Researcher: The target is a transposase DDE domain-containing protein from Micromonosporaceae.

Target sequence: MLNAVEKVLSSLTGVLFVADAMYTQTGHAEQITSRGAHLLLQAKGNQPTLHAQLKTLPWAKIPVGDRTRDRGHGRKETRTIKAVTLQIPSGIAFPRAQQAARIIRTRTVDGKTSRETAYLVTSLTAADAQPTDLQR

Starting binder: MRPRISVRRRGLFRLEAPPGRRRLSIEVFPYPRGRSSLRPRPYSEASREIRREALLLALEILFPGHPVSARDRRAVDRVLRR

Folding the sequences together gives this model.
């Protein structure tokens, strides 16, 4: 019997749920955050509703939060992240959303360059997580 | 169908549900605000119990409408003993 631990067991402080998911139901985000945990959703181009909402944020006006560069074996990769604290209403169908991020990965192999964009939304605040902490 | 629960590293679990390959990762992370004025909680006993409850919640999220079974609970407990 863990009744004396129910407050600790119902508290998931320090836990982050990361999903590739198309979680459109607010119940999951509420269930997670009500227990003191955080949620981070990654939206790719094949998740059109959330992806479209995140894509419309004014990324051009947001300064680069972090950039990393890796080189080796005839390959170059640059990863650039911008993060923004969301205003309420945010236009993002994610309850308790506090930050959104955009990660651009540019990869050059044999002179050919490819670019991949990913968007994130999370309940983590800027005080909880800096841009480098949001990289996935 | 049973979820696959794997441990990627200390404090990081991955749950995968076939079919459709729905995935959910669980991380334990430090609290930045606690580093400057408050100490983070120790990860000893509380972090194990927190991980257990997080895994049980993850199963509920991955399989909505399906109660977490005794077999699922045993699988979680096996993973945590590693």
């Amino acid at each position: 019997m863990l009744n004396a631990v129910e407050k600790v067991l119902s508290s998931l402080t320090g836990v982050l749920f990361v999903a590739d998911a198309m979680y459109t139901q607010t119940g999951h985000a509420e269930q997670i955050t009500s227990r003191g945990a955080h949620l981070l959703l990654q939206a790719k181009g094949n998740q059109p509703t959330l992806h479209a909402q995140l894509k419309t944020l004014p990324w051009a006006k947001i300064p680069v939060g972090d950039r990393t560069r890796d080189r080796g074996h005839g390959r170059k990769e640059t990863r650039t992240i911008k993060a923004v604290t969301l205003q309420i209403p945010s236009g993002i169908a994610f309850p308790r959303a506090q930050q959104a991020a955009r990660i651009i990965r540019t990869r050059t192999v044999d002179g050919k360059t490819s670019r991949e964009t990913a968007y994130l939304v999370t309940s983590l605040t800027a005080a909880d997580a800096q841009p480098t902490d949001l990289q996935r | 169908m049973r979820p696959r629960i794997s441990v990627r590293r200390r404090g990081l679990f991955r749950l995968e549900a076939p079919p459709g390959r729905r995935r959910l990762s669980i991380e334990v992370f430090p609290y930045p605000r606690g580093r400057s004025s408050l100490r983070p909680r120790p990860y000893s006993e509380a972090s194990r119990e927190i991980r257990r409850e997080a895994l049980l919640l993850a199963l509920e999220i991955l399989f909505p409408g399906h109660p977490v079974s005794a077999r699922d609970r045993r699988a979680v407990d096996r993973v945590l003993r590693r």

Modeller: All structures and outcomes here are computed by a prediction model rather than measured, and real binding may differ.

Researcher: Are the binder mutations Phe29Leu and Arg33Phe predicted to compromise recognition? Phe29, on the third strand, makes a backbone hydrogen bond with target Gly14 and rests against Leu16 and Leu124. Arg33, in the following loop, grazes target Asp128.

Modeller: No, predicted recognition is essentially unaffected, so the starting binder remains the working design. The binder repositions, Leu29 keeps only target Leu16, and Phe33 leans on target Asp128. Losses and gains may cancel.

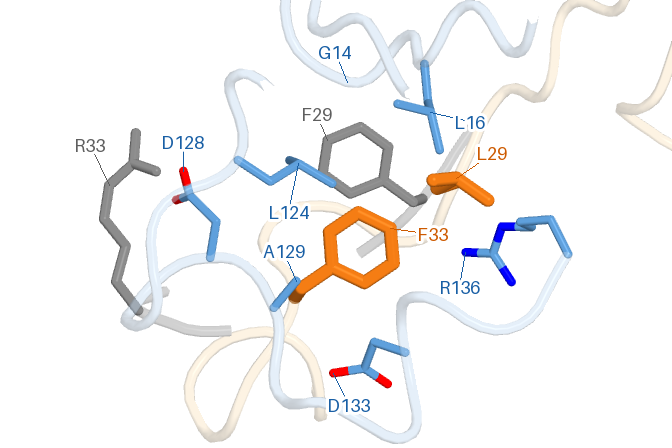
Phe29Leu and Arg33Phe near target Gly14, Leu16, Leu124 and Asp128, with old side chains gray, new ones orange and target residues blue. The close-ups each come from a single predicted structure, whose polar contacts are dashed; the text goes by what most predictions agree on, which may be fewer bonds.

Researcher: Does a Leu24Arg and Ile26Val variant outperform the working design in predicted binding? Loop residue Leu24 contacts target Phe17 and Ala19, and strand residue Ile26 also meets Phe17.

Modeller: Yes, it outperforms and becomes the working design. Arg24 lies against target Tyr23, while Val26 only skims Phe17. The strand pairing slides along: binder Glu27 now bonds to the backbone of target Val18, binder Phe29 to that of Leu16, and binder Val28 covers Phe17. This register probably fits better, though neither mutation can take sole credit.

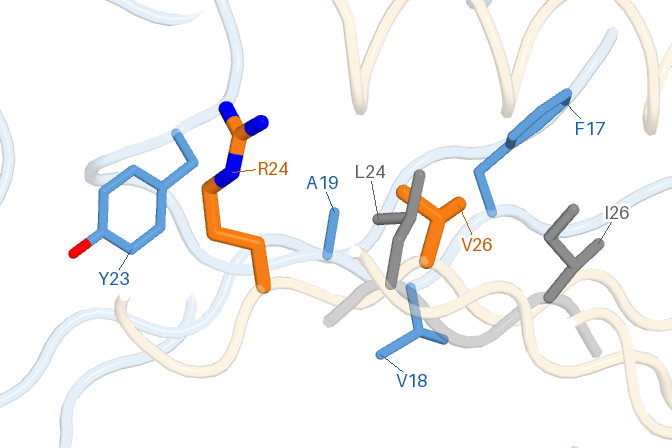
Leu24Arg and Ile26Val near target Phe17, Val18, Ala19 and Tyr23, with the old binder laid onto the new pose.

Researcher: Tell me plainly whether Ala54Glu with Glu60Pro helps or harms predicted binding. On the binder's first helix, Ala54 sits against target Val15 and Phe17, and Glu60 brushes target His28.

Modeller: It harms it greatly. Glu54 meets target Leu12 and Val15, Pro60 makes no lasting contact, and the binder moves, pulling its Leu57 off target Phe17 and Gln31. A charge on a hydrophobic patch and a helix-breaking proline are both plausible causes.

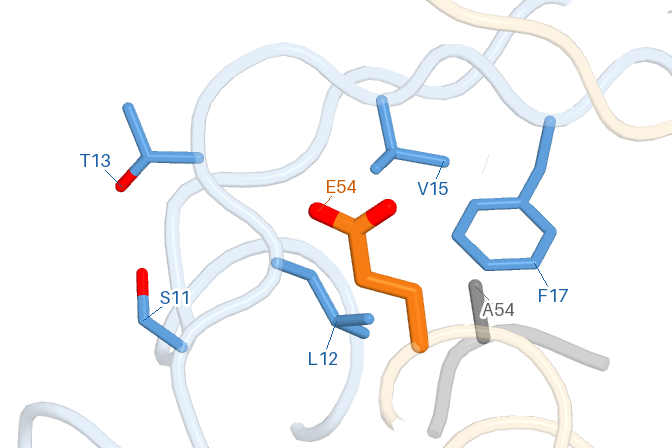
Ala54Glu near target Leu12, Val15 and Phe17.

Researcher: True or false: Phe29Leu with Tyr31Val weakens predicted binding. Phe29 now contacts target Leu16 and Val18. Loop residue Tyr31 hydrogen-bonds to the backbones of target Gly14 and Asp128 and lies among Leu16, His38, Leu124 and Asp128.

Modeller: False, predicted binding strengthens, and both mutations join the working design. Leu29 preserves the old contacts. Val31 keeps the Gly14 bond and nestles against target Gly14, Val15, Leu16 and His38. Binder Pro32, Arg35 and Tyr43 gain target Asp133, Gln130 and Val15, respectively, so smaller side chains may let the loop settle closer.

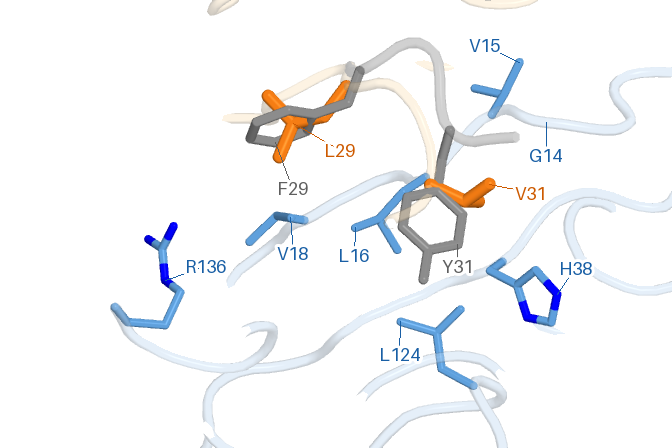
Tyr31Val and Phe29Leu near target Gly14, Val15, Leu16, Val18 and His38.

Researcher: Are Pro30Val and Ile50Ala expected to compromise recognition? Strand residue Pro30 lightly touches target Gly14 and Leu16, and helix residue Ile50 skims target Ser11, Leu12 and Val15.

Modeller: Yes, predicted recognition is compromised. Ala50 meets target Leu12 and Val30 stays peripheral, but the binder shifts and its Val31 loses its packing against target Gly14, Val15 and Leu16. Proline's rigidity may have held that neighbour in place.

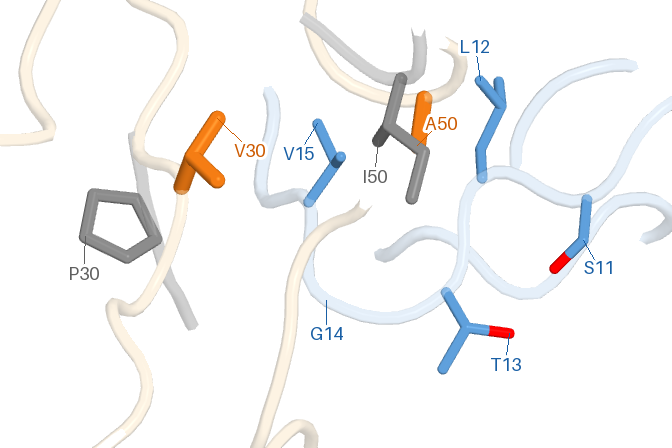
Ile50Ala and Pro30Val near target Ser11, Leu12, Gly14 and Val15.

Researcher: Does Arg23Lys with Leu29Trp outperform the working design in predicted binding? Loop residue Arg23 grazes target Tyr23, and Leu29 lies against target Leu16 and Val18.

Modeller: No, they perform alike, and the working design stands. Lys23 retains the charge and the glancing contact. Trp29 keeps both partners and the backbone bond to target Leu16, suggesting room for various large hydrophobic side chains.

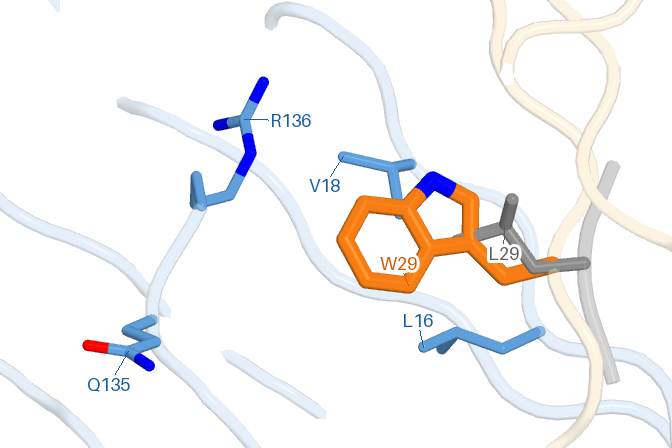
Leu29Trp near target Leu16 and Val18.

Researcher: Does Pro30Asn with Tyr43Leu help or harm predicted binding? Pro30 brushes target Gly14 and Leu16, while loop residue Tyr43 rests on target Val15.

Modeller: It harms it. Asn30 touches as lightly as proline did, and Leu43 loses hold of the target. Binder Pro32 and Arg35 also leave target Asp133 and Gln130. A looser loop or the missing aromatic ring could be responsible.

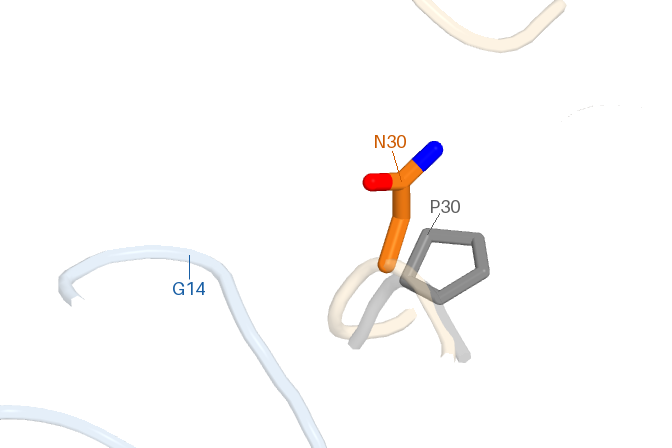
Pro30Asn near target Gly14.

Researcher: True or false: Arg23Leu with Ile50Met weakens predicted binding. Arg23 has only its faint contact with target Tyr23, and Ile50 sits loosely by target Ser11, Leu12 and Val15.

Modeller: True, it is predicted to weaken. Leu23 still grazes target Tyr23, and Met50 settles against Leu12. Binder Val31 gains target Leu124, while binder Arg35 loses target Gln130. These small changes don't explain the decline.

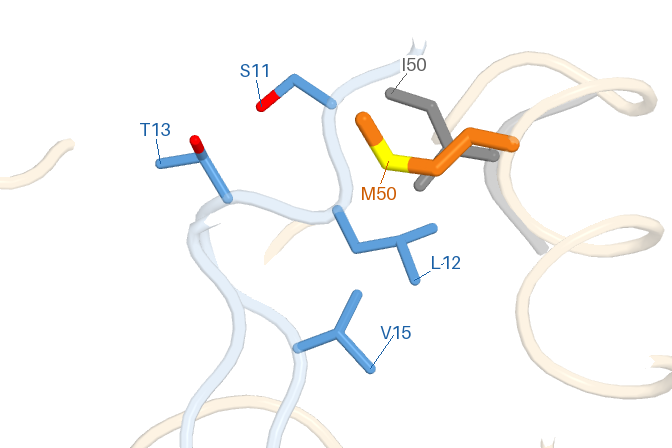
Ile50Met near target Ser11, Leu12, Thr13 and Val15.

Researcher: Would Leu29Ala and Pro30Leu compromise predicted recognition? Leu29 covers target Leu16 and Val18, and Pro30 skims target Gly14 and Leu16.

Modeller: Yes, it suffers. Ala29 keeps the backbone bond but loses the side-chain packing, and Leu30 only brushes target Gly14. Alanine is probably too short, although each variant replacing Pro30 has also fared worse, so the blame may be shared.

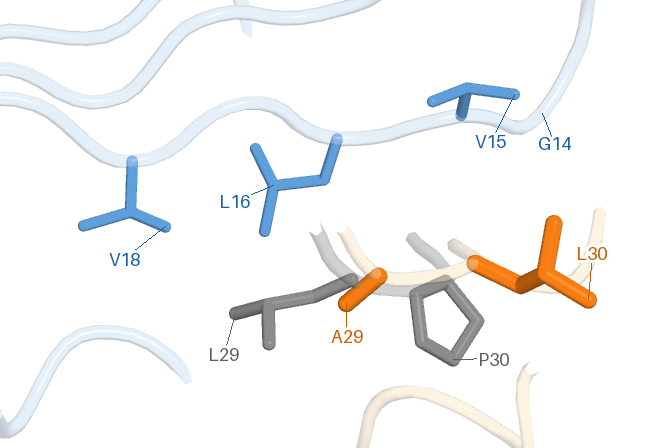
Leu29Ala and Pro30Leu near target Gly14, Val15, Leu16 and Val18.

Researcher: Is a Val28Phe and Arg35Lys variant expected to outperform the working design? Strand residue Val28 sits against target Phe17. The binder's loop residue Arg35 makes a backbone bond with target Ala127 and contacts Gln130.

Modeller: No, it is predicted to underperform badly. The model cannot place the binder reliably, so there are no new contacts to interpret. A bulky ring crowding target Phe17 seems likelier to be responsible than the conservative lysine, but that is conjecture.

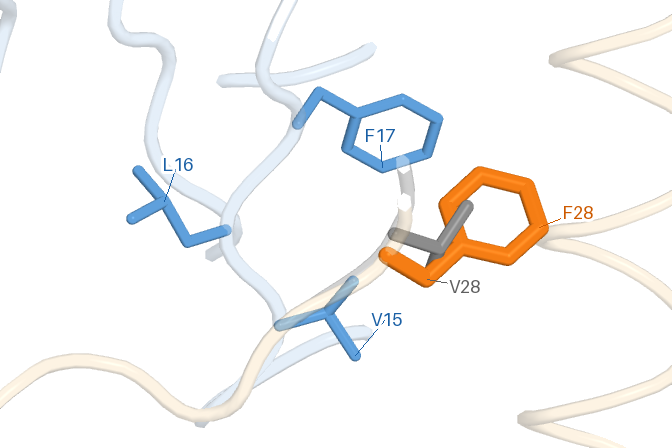
Val28Phe near target Val15, Leu16 and Phe17.

Researcher: Plainly, does Glu53Lys with Ala58Arg help or harm predicted binding? In the helix, Glu53 lightly touches target Lys7, Ser10, Leu12 and Arg35, and Ala58 rests against target Phe17.

Modeller: It harms it severely, leaving no trustworthy binding arrangement. Lys53 would bring positive charge near target Lys7 and Arg35, while Arg58 would force a long, charged side chain against Phe17. Either could disrupt the helix's fit.

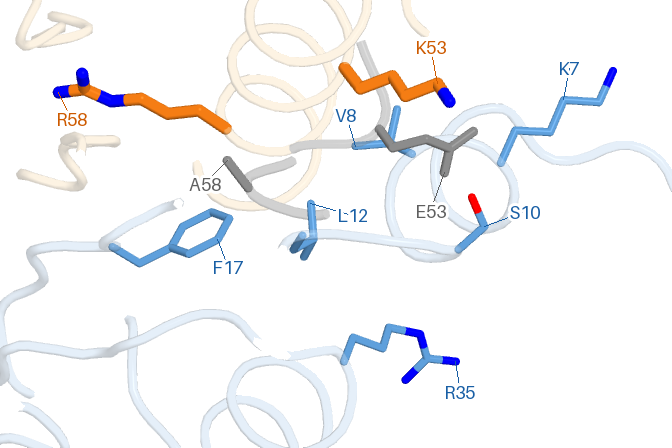
Glu53Lys and Ala58Arg near target Lys7, Leu12, Phe17 and Arg35.

Researcher: True or false: Pro3Ala with Ile50Lys weakens predicted binding. Pro3, in the N-terminal loop, has no regular target contact, and Ile50 grazes target Ser11, Leu12 and Val15.

Modeller: False, predicted binding is stronger, and this becomes the working design. Ala3 stays off the interface. Lys50 lies along target Leu12 and Val15 and hydrogen-bonds to the backbone of Thr13. Binder Arg33 also gains a backbone bond with target Asp128, though binder Tyr43 leaves target Val15. Lysine's greasy stem and polar tip probably suit this spot, but a contribution from Ala3 can't be excluded.

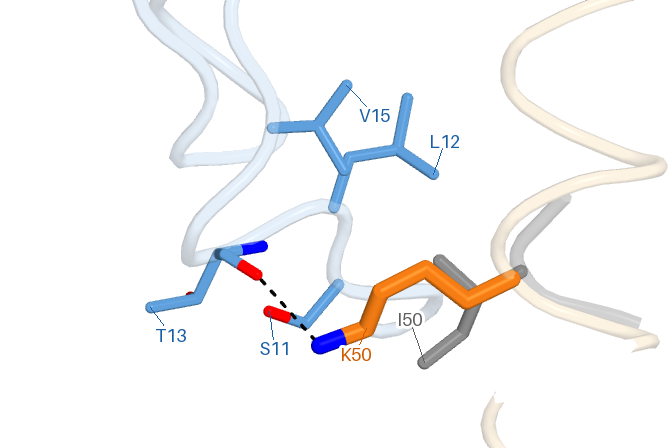
Ile50Lys near target Ser11, Leu12, Thr13 and Val15.

Researcher: Are Val31Tyr and Ser36Gly predicted to compromise recognition? Val31 bonds to the backbone of target Gly14 and now also touches His38, Leu124 and Asp128. Loop residue Ser36 brushes target Gly14.

Modeller: Yes, recognition declines in the prediction. Tyr31 gains target Leu16 but gives up Asp128, and Gly36 makes no stable contact. Binder Arg33 loses its grip on target Asp128 and Gln130, perhaps because the ring displaces the loop or glycine loosens it.

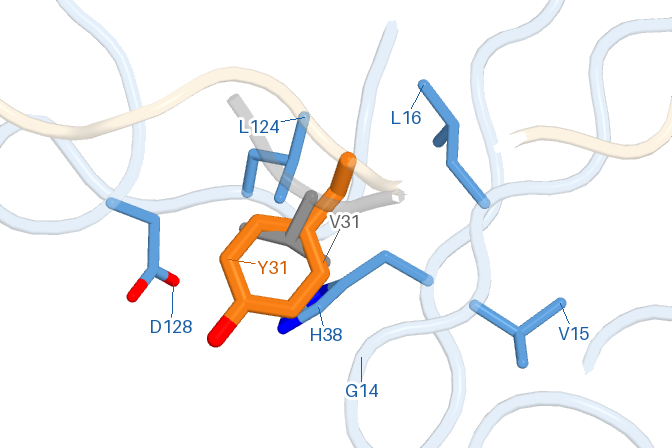
Val31Tyr near target Gly14, Leu16, His38, Leu124 and Asp128.

Researcher: Does Val31Tyr with Arg9Glu outperform the working design in predicted binding? Val31 has those same contacts, while Arg9, on the first strand, has no regular target partner.

Modeller: No, it underperforms. Glu9 stays off the interface, and Tyr31 adds target Val15 and Leu16, yet binder Arg33 again loses target Asp128 and Gln130. With Ser36 intact, suspicion falls on the tyrosine.

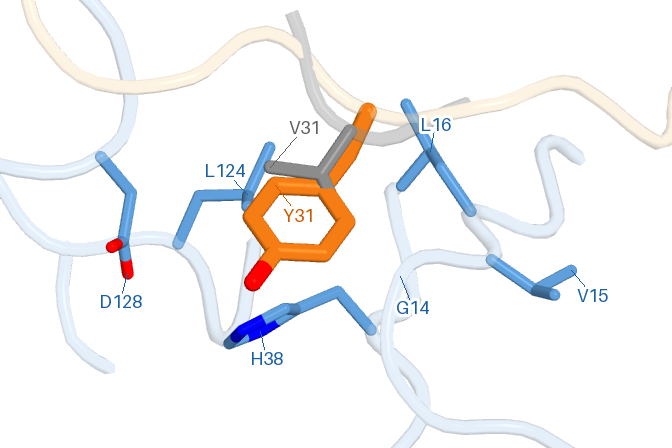
Val31Tyr near target Val15, Leu16, His38 and Asp128.

Researcher: Does Val31Tyr help or harm predicted binding when paired with Ser25Ile? Val31 sits between target Gly14 and Asp128, and strand residue Ser25 skims target Val18, Ala19 and Asp20.

Modeller: The pair harms it. Ile25 remains marginal, and Tyr31 leans on target Leu16 and Leu124. Binder Pro32 loses target Asp133, and binder Arg33 again loses target Asp128. The same loss with different companion mutations suggests that tyrosine disturbs the adjoining loop.

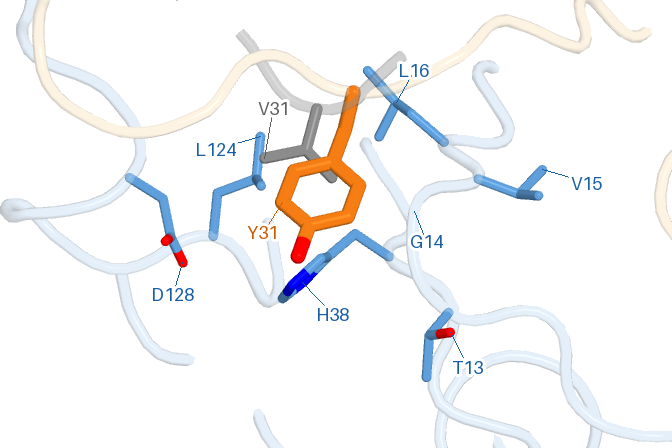
Val31Tyr near target Gly14, Leu16, Leu124 and Asp128.

Researcher: True or false: Arg33Ser with Ile61Leu weakens predicted binding. Arg33 bonds to the backbone of target Asp128, contacts Gln130 and forms a salt bridge with Asp133. Helix residue Ile61 meets target His28 and Ile32.

Modeller: True, the prediction is weaker. Leu61 keeps both partners, but Ser33 detaches and binder Val31 loses target Asp128. Losing arginine's reach and charge is the likelier cause. Its earlier replacement probably cost little because it was scarcely engaged then.

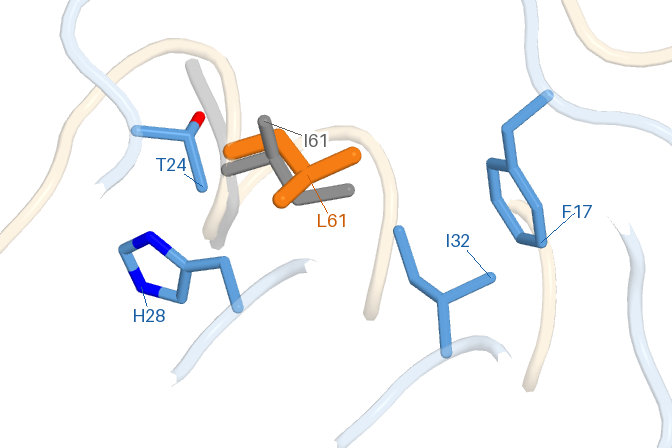
Ile61Leu near target Phe17, His28 and Ile32.

Researcher: Which design is best overall?

Modeller: The working design carrying Pro3Ala, Leu24Arg, Ile26Val, Phe29Leu, Tyr31Val and Ile50Lys. It is predicted to bind far better than the start, with a confidently modelled interface.

Final binder: MRARISVRRRGLFRLEAPPGRRRRSVEVLPVPRGRSSLRPRPYSEASREKRREALLLALEILFPGHPVSARDRRAVDRVLRR

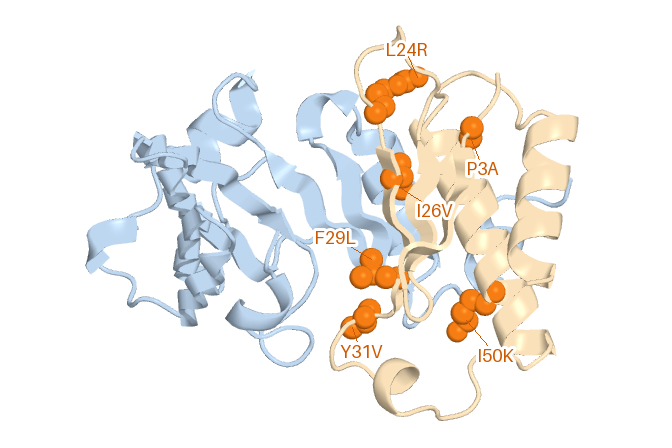
The whole final complex, with the target pale blue, the binder pale orange and side chains that differ from the start as orange spheres.

Researcher: What does this target want from a binder?

Modeller: The predictions favor backbone pairing of binder positions 27, 29 and 31 with target Val18, Leu16 and Gly14. Along that stretch they favor compact valines at 28 and 31, a sizeable hydrophobic residue at 29, and proline at 30. At its ends, binder Arg24 lies against target Tyr23, and binder Arg33 engages target Asp128 and Asp133.

On the helix, they favor Lys50 reaching the backbone of target Thr13, Glu53 opposite target Arg35, small alanines at 54 and 58, and hydrophobic Leu57 and Ile61 against the target's Phe17, His28 and Ile32 patch.

They argue against charges beside target Phe17, positive charge at 53, proline within the helix, aromatic bulk at 28 or 31, and short side chains at 29 or 33. Because the mutations come in pairs, each of these preferences is an inference, with the warning against tyrosine at 31 among the best supported.